Antibody variants against a basic strand of a Thermotoga DUF2922 protein

An arginine flanked by two more arginines sat at the center of this site, on a strand of the DUF2922 domain-containing protein from Thermotoga. The binder was an antibody Fv. All structures and changes in binding described here were computed, and none was confirmed by measurement.

Target sequence: MKRLYMDFYNEAEGKRRRIIVNSPADGLTADQVQTAMQTLLDSKVLEGYAIDRAVIVETNSNEFFDLIH

Starting Fv: VH: EVQLVQSGAEVKKPGASVKVSCKASGYTFTSGSIHWVRQAPGQGLEWIGGIALKSGGIKYRQKFQGRVTMTADTSTSTVYMELSSLRSEDTAVYYCAREPGYDDGGYAGNYIDVWGQGTLVTVSS VL: DVQVTQSPSSLSASVGDRVTITCRSSQSIGDQINFAELSWYLHKPGKAPQLLIYEVFTRASGVPDRFSGSGSGTDFTLTISSLQPEDFATYYCMQDYESSLTFGQGTKVEIK

This is the structural model for those sequences.
């Protein structure tokens, strides 16, 4: 299962928000993700937040080892 | 090992106030937030409010606005919740609860990972 | 204002049963998009609540793998794949929105 995690932070409040996108489109670029995150920042829900990071996480049932990420 | 240790049970009359303490240990006290959550007999969990310890920012559930005061003492790593104008329906077990901060930056997380043991407050005439 | 509605309010089950508890949030930003502020707790009388699942999907440390979380949009589910005697308890979902916490009403899982 592939998920995109988009992390935002509010320095003044010491808070983080994480938005999870299930089954993100293949071939997403960093620029596309950052643009989407900026659009979310412009919403009232994330007032006072800044972009922190984004990561795609993929979990498979046949993974035997995960020694390095 | 993160621990939250609360003050002992209280018995109060209607109209009085109660102040419950929550002493934190095992982590950097200014990391994250402390919330207060109660459970009245036969009821579910009810959030009262929280204090973000890095900024000192405080938020109360609207229902309690004007009756609750939360404070923190960093020198003793202790958070306090004072609830005034007590009524019989305020009889409950009161928990303090930690929302962890991110990394060394002290940012709060999005969940409660550690709970205090609970403090029974009984309001009766 | 975020509203969090949990169902069922109670259920009776036997050891070994698969149990599913649903939490619905009034907050959504898309069908495949979740705020990661949805978590699940177990609460037994006389004990403090215990974190089971955080960030919708992630088991807390020490939580058995029979507990799993799922969901997207406004619909979230806690699943216990094979109920054990120690799992008879009340379960709560909780959502953190703008630093305000909202608990579901709870689901009491009782022995049949």
């Amino acid at each position: 299962m592939k998920r995109l995690y988009m992390d935002f932070y509010n320095e003044a409040e010491g808070k983080r928000r994480r938005i999870i996108v299930n089954s993100p489109a293949d071939g997403l670029t960093a620029d596309q993700v950052q643009t989407a995150m900026q659009t979310l920042l412009d919403s009232k829900v994330l007032e006072g937040y800044a972009i922190d990071r984004a990561v795609i996480v993929e979990t498979n049932s046949n993974e035997f080892f995960d020694l390095i990420h | 090992e993160v621990q939250l240790v609360q003050s002992g049970a209280e018995v109060k009359k209607p109209g009085a106030s109660v102040k419950v303490s929550c002493k934190a240990s095992g982590y950097t006290f200014t990391s994250g937030s402390i919330h207060w959550v109660r459970q009245a007999p036969g009821q579910g969990l009810e959030w009262i409010g929280g204090i973000a310890l890095k900024s000192g920012g405080i938020k109360y559930r609207q229902k309690f606005q004007g009756r609750v005061t939360m404070t923190a003492d960093t020198s003793t790593s202790t958070v306090y919740m004072e609830l005034s104008s007590l009524r019989s329906e305020d009889t409950a077990v009161y928990y303090c609860a930690r929302e962890p901060g991110y990394d060394d930056g002290g940012y709060a997380g999005n969940y409660i990972d550690v709970w205090g043991q609970g403090t029974l407050v009984t309001v009766s005439s | 204002d975020v509203q969090v509605t949990q169902s069922p309010s109670s259920l009776s089950a036997s050891v070994g049963d698969r149990v599913t508890i649903t939490c619905r949030s009034s907050q959504s930003i898309g069908d495949q998009i979740n705020f990661a502020e949805l978590s699940w707790y177990l609460h037994k009388p006389g004990k403090a609540p215990q974190l089971l699942i955080y960030e919708v999907f992630t088991r807390a440390s020490g939580v058995p793998d029979r507990f799993s979380g799922s969901g997207s949009g406004t619909d979230f589910t806690l699943t216990i794949s094979s109920l054990q005697p120690e799992d008879f308890a009340t379960y709560y979902c909780m959502q953190d929105y703008e630093s305000s916490l909202t608990f579901g009403q709870g689901t009491k899982v009782e022995i049949k």

Numbering is sequential along each chain. Binder residues carry VH or VL, and residues without a chain label belong to the target.

In the starting model, CDR-L1 lay alongside the strand, making backbone hydrogen bonds with Arg18, Ile20 and Asn22, while VL Phe35 rested against Arg17, Ile19 and Val45. Acidic side chains from the Fv paired with the basic stretch from Lys15 to Arg18. Each round modified the parent sequence, meaning the best design up to that point.

In round 1, the prediction was that VH Ser55→Ala + VH Gly109→Ala + VL Phe57→Asn may render the Fv far less potent at binding. The two VH residues had only grazed the target, whereas VL Phe57 had lain against Arg3 and Ile20. Losing that ring was the likeliest cause, but the variant could not be placed reliably and no swap was isolated.

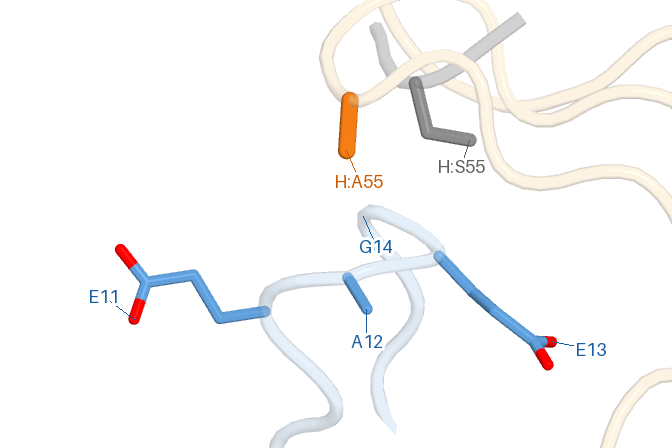
VH Ser55→Ala beside target Glu11, Ala12, Glu13 and Gly14, with the old side chain gray, the new one orange and the target residues blue. These views use one predicted model apiece and draw its polar contacts as dashes; the description keeps to bonds found in a majority of the models.

When VL Ala36→Gly + VL Tyr97→Thr was introduced in round 2, predicted binding was essentially unchanged. Glycine kept the backbone bond to Arg18 but gave up the methyl's packing against Arg18 and Ile20. Threonine merely brushed Arg17, where tyrosine had covered Arg17 and Val45. New contacts elsewhere, including VH Tyr102 against Lys15, may have compensated. The parent sequence stayed.

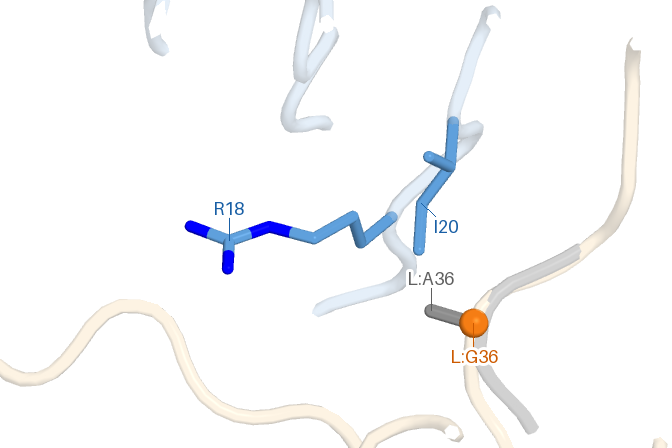
VL Ala36→Gly with target Arg18 and Ile20.

Taken together, VH Tyr107→Thr + VL Phe35→Trp + VL Ala36→Lys in round 3 appeared to disfavor modelled binding strongly. The original residues had all packed against the target, VH Tyr107 at Tyr9 and the VL pair along Arg17 to Ile20. No trustworthy structure emerged, so crowding by tryptophan and repulsion between lysine and Arg18 remained conjectures.

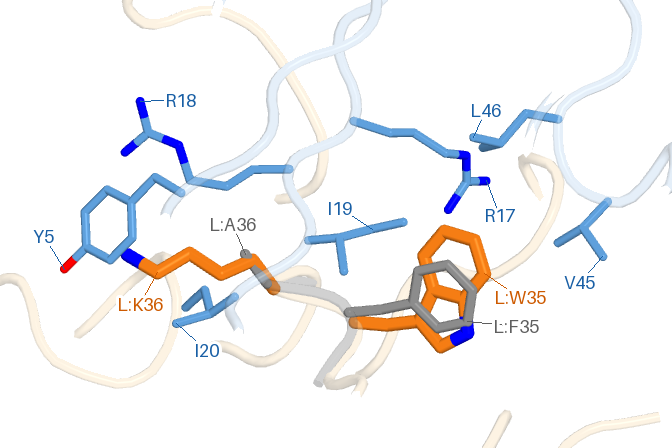
VL Phe35→Trp + VL Ala36→Lys with target Arg17 to Ile20, Val45 and Leu46.

In round 4, computed engagement of the target by the VL Ile33→Leu + VL Phe35→Ser + VL Ala36→Ile variant waned. VL Ile33 had contacted Val21, but the new contacts were uncertain. Serine could hardly have replaced a ring against Ile19 and Val45, and a branched isoleucine may have fitted poorly where the loop's backbone met Arg18.

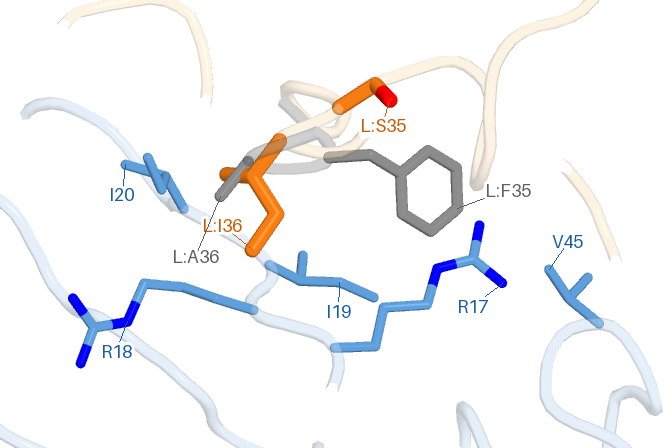
VL Phe35→Ser + VL Ala36→Ile with target Arg17 to Ile20 and Val45.

In the VH Ala108→Asp + VL Ala36→Met variant of round 5's predecessor set, the predicted interaction is described below in its turn; round 5 itself tested VH Asn110→Glu + VL Tyr97→Phe, and its predicted interaction was preserved. Glutamate, like asparagine, only skimmed Arg16 and Arg17 and formed no salt bridge. Phenylalanine lost the tyrosine's packing, while VL Ser99 gained a hydrogen bond to Lys15. The parent sequence was retained.

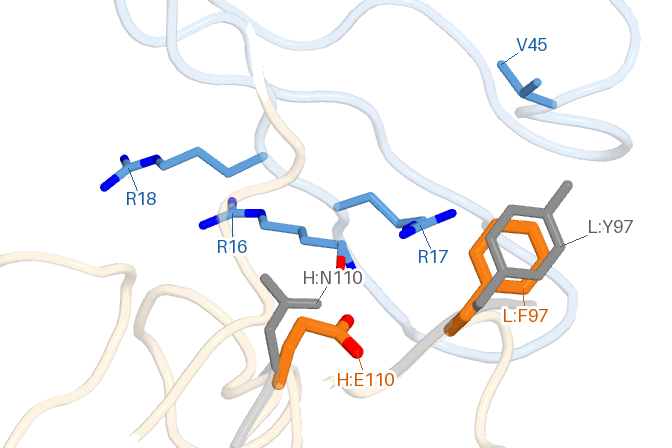
VH Asn110→Glu + VL Tyr97→Phe with target Arg16, Arg17, Arg18 and Val45.

Round 6 suggested that VH Tyr107→Pro + VH Asn110→Asp + VL Glu98→Asp may leave predicted potency about equal. Proline gave up the contact with Tyr9, and both aspartates stayed at the fringe, like the residues they replaced. Simply placing an acid near the arginines again seemed insufficient, and none of the swaps was kept.

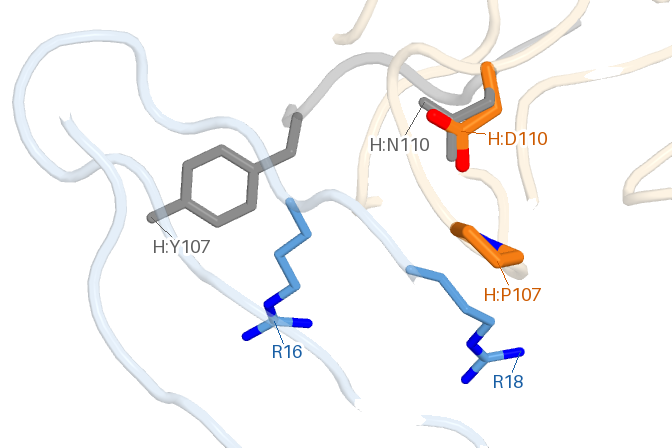
VH Tyr107→Pro + VH Asn110→Asp near target Arg16 and Arg18, with the old binder laid onto the new pose.

When VH Ala108→Asp + VL Ala36→Met entered the parent sequence in round 7, modelled binding was weakened. Both alanines had sat close enough to bond with the target backbone, at Arg16 and Arg18 respectively. The variant had no dependable pose, but larger side chains may have lacked room. Every enlargement of VL Ala36 had now accompanied a loss, though always alongside other swaps.

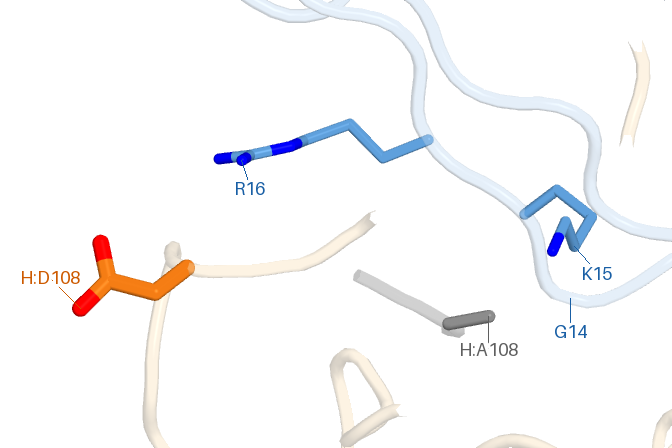
VH Ala108→Asp near target Gly14, Lys15 and Arg16, with the variant laid onto the earlier design's pose.

As a pair, VH Tyr102→Val + VH Asn110→Leu in round 8 appeared binding-neutral in the prediction. Valine lost the tyrosine's hydrogen bond and packing with Arg16, and leucine made no lasting contact. Gains elsewhere, such as VH Tyr107 against Arg18, may have offset this. The starting Fv remained the parent sequence.

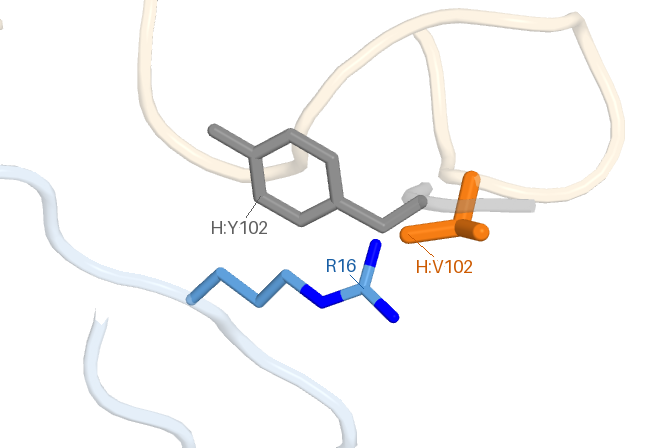
VH Tyr102→Val with target Arg16.

In round 9, predicted engagement by the VL Ile29→Leu + VL Asn34→Gln variant intensified greatly. Leucine kept the contact with Ile19 and also reached Val45. Glutamine, one methylene longer than asparagine, retained the backbone pairing with Ile20 and added side-chain hydrogen bonds to the Ile20 backbone and to Asn22. Nearby, VL Gln32 gained a hydrogen bond to Asn22 and VL Ile33 settled against Ile19. Either swap or both could have seated the loop more snugly, and the variant became the parent sequence.

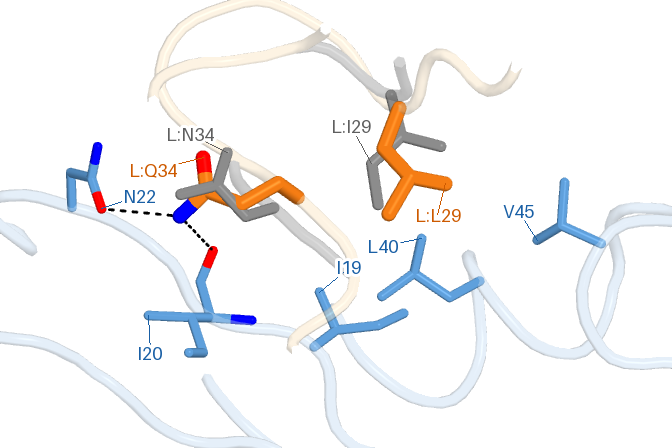
VL Ile29→Leu + VL Asn34→Gln with target Ile19, Ile20, Asn22, Leu40 and Val45.

By the round 10 calculation, VH Tyr102→Val + VL Leu29→Phe may make the Fv less potent at binding. Valine still lay against Arg16, and phenylalanine added Leu40 to the leucine's partners. However, VL Ile33 lost its packing on Ile19, as did VL Tyr97 on Arg17. Since the valine had been tolerated in round 8, suspicion fell on the ring disturbing its neighbors.

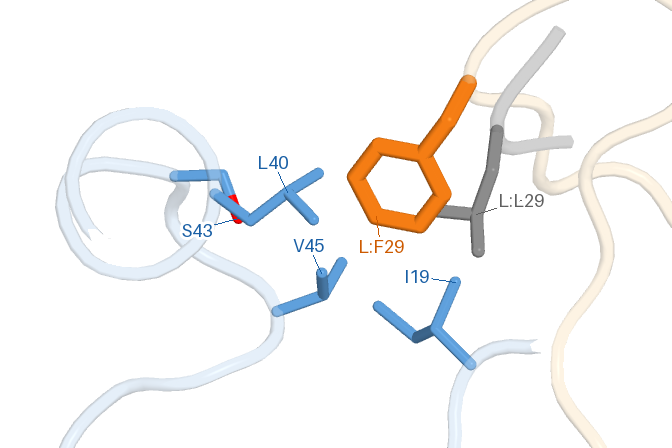
VL Leu29→Phe with target Ile19, Leu40, Ser43 and Val45.

With VH Tyr107→Gly + VL Gln32→Asn introduced in round 11, computed binding hardly moved. Glycine abandoned the tyrosine's contacts, by then with Asp7 and Arg16 to Arg18, and asparagine kept only the backbone bond to Asn22. Both original side chains thus looked dispensable despite their contacts, although the parent sequence retained them.

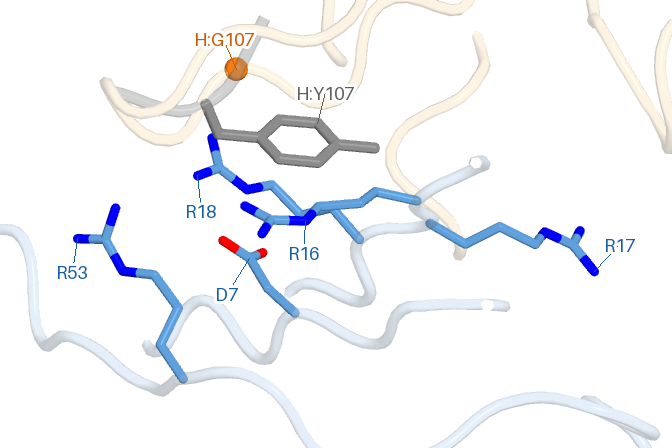
VH Tyr107→Gly with target Asp7, Arg16, Arg17, Arg18 and Arg53.

In combination, VH Gly106→Glu + VL Leu29→Phe in round 12 appeared to disfavor predicted binding. Neither residue at VH 106 held a contact. Phenylalanine this time packed only against Val45, while VL Ile33 left Ile19 and VL Gln32 lost its side-chain contacts with Asn22. This supported the idea that the ring unsettled CDR-L1, without clearing the glutamate.

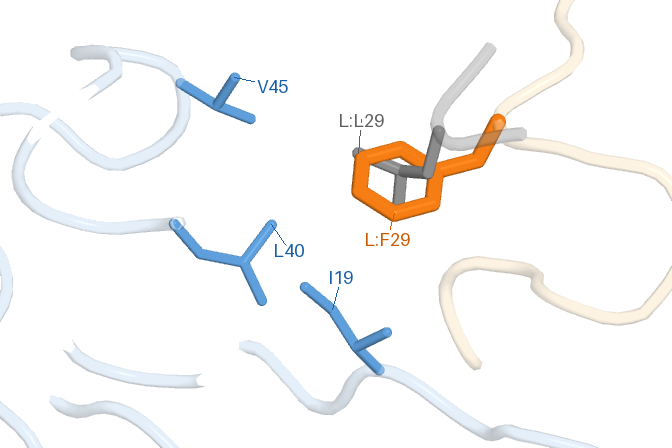
VL Leu29→Phe with target Ile19, Leu40 and Val45.

In round 13, modelled engagement by the VH Glu99→Thr + VH Tyr107→Ser + VL Val56→Ile variant intensified. Serine exchanged the tyrosine's broad packing for a hydrogen bond to Arg18, and VL Phe35 additionally reached Leu46. The other two positions had no stable contact before or after. A small hydroxyl plausibly suited this charged surface, but credit could not be assigned, and all three swaps were carried forward.

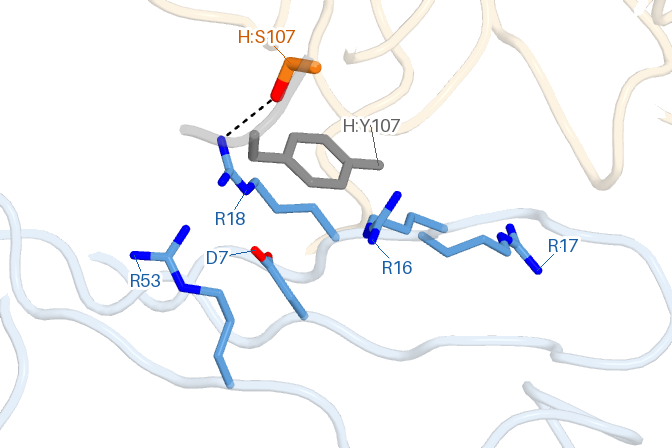
VH Tyr107→Ser with target Asp7, Arg16, Arg17, Arg18 and Arg53.

In the VH Thr99→Glu + VL Glu37→Asp variant of round 14, the predicted interaction was strengthened. The restored VH Glu99 formed a salt bridge with Lys15, whereas the shorter VL Asp37 gave up the bridge to Arg17. VH Ser33 also bonded to Lys15, VH Lys54 gained contacts with Glu11 and Glu13, and VL Leu29 slipped off Val45. Because VH Glu99 had been idle just before round 13, the Fv may have shifted to bring VH into closer play. This became the parent sequence.

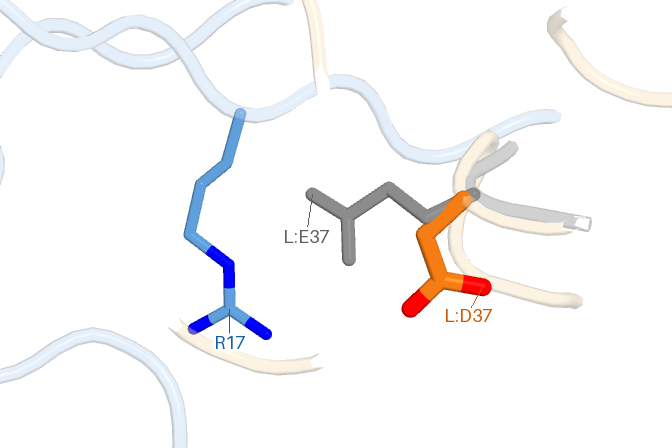
VL Glu37→Asp with target Arg17.

In round 15, VH Ser55→Gly + VH Tyr102→Phe + VH Asp103→Gly was predicted to leave the Fv about equally potent. Phenylalanine preserved the packing against Tyr9 and Gly14 to Arg16, without the tyrosine's hydrogen bonds to Gly14 and Asp52. The bond from VH Ser55 to Glu13 also went, and VH 103 remained out of steady contact. Those polar contacts seemed to contribute little on balance, and the parent sequence stood.

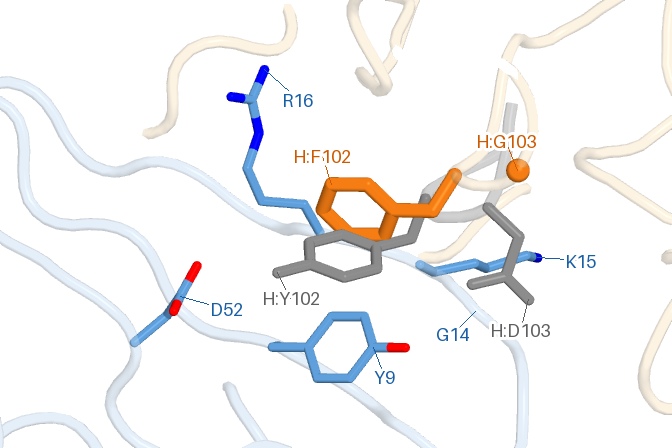
VH Tyr102→Phe + VH Asp103→Gly with target Tyr9, Gly14, Lys15, Arg16 and Asp52.

The best design overall came from round 14 and differed from the start by VH Tyr107→Ser + VL Ile29→Leu + VL Asn34→Gln + VL Glu37→Asp + VL Val56→Ile. It ranked far above the start in predicted binding, with a confidently modelled interface.

Final Fv: VH: EVQLVQSGAEVKKPGASVKVSCKASGYTFTSGSIHWVRQAPGQGLEWIGGIALKSGGIKYRQKFQGRVTMTADTSTSTVYMELSSLRSEDTAVYYCAREPGYDDGGSAGNYIDVWGQGTLVTVSS VL: DVQVTQSPSSLSASVGDRVTITCRSSQSLGDQIQFADLSWYLHKPGKAPQLLIYEIFTRASGVPDRFSGSGSGTDFTLTISSLQPEDFATYYCMQDYESSLTFGQGTKVEIK

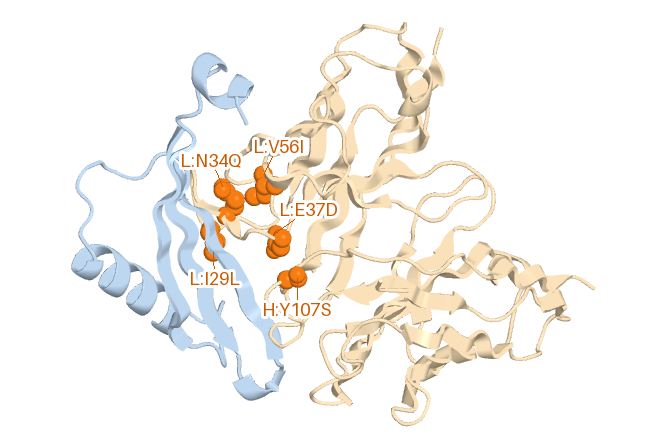
The whole final complex, with the target pale blue, the binder pale orange and the side chains that differ from the start as orange spheres.

The predictions favored a binder whose CDR-L1 backbone paired with Arg18, Ile20 and Asn22. Along that loop they preferred leucine at VL 29 against Ile19 together with a hydrogen-bonding glutamine at VL 34, phenylalanine at VL 35 over Ile19, Val45 and Leu46, and alanine or glycine at VL 36. The best model also kept VL Phe57 against Arg3 and Ile20, had serine at VH 107 and aspartate at VL 37, and paired acids at VH 99, VL 98 and VL 55 with Lys15, Arg17 and Arg18 respectively. VH 102, VH 107 and VH 110 tolerated varied side chains. The changes to avoid, all inferred from combined swaps, were bulk at VL 36, phenylalanine at VL 29, and replacement of VL Phe35 or VL Phe57.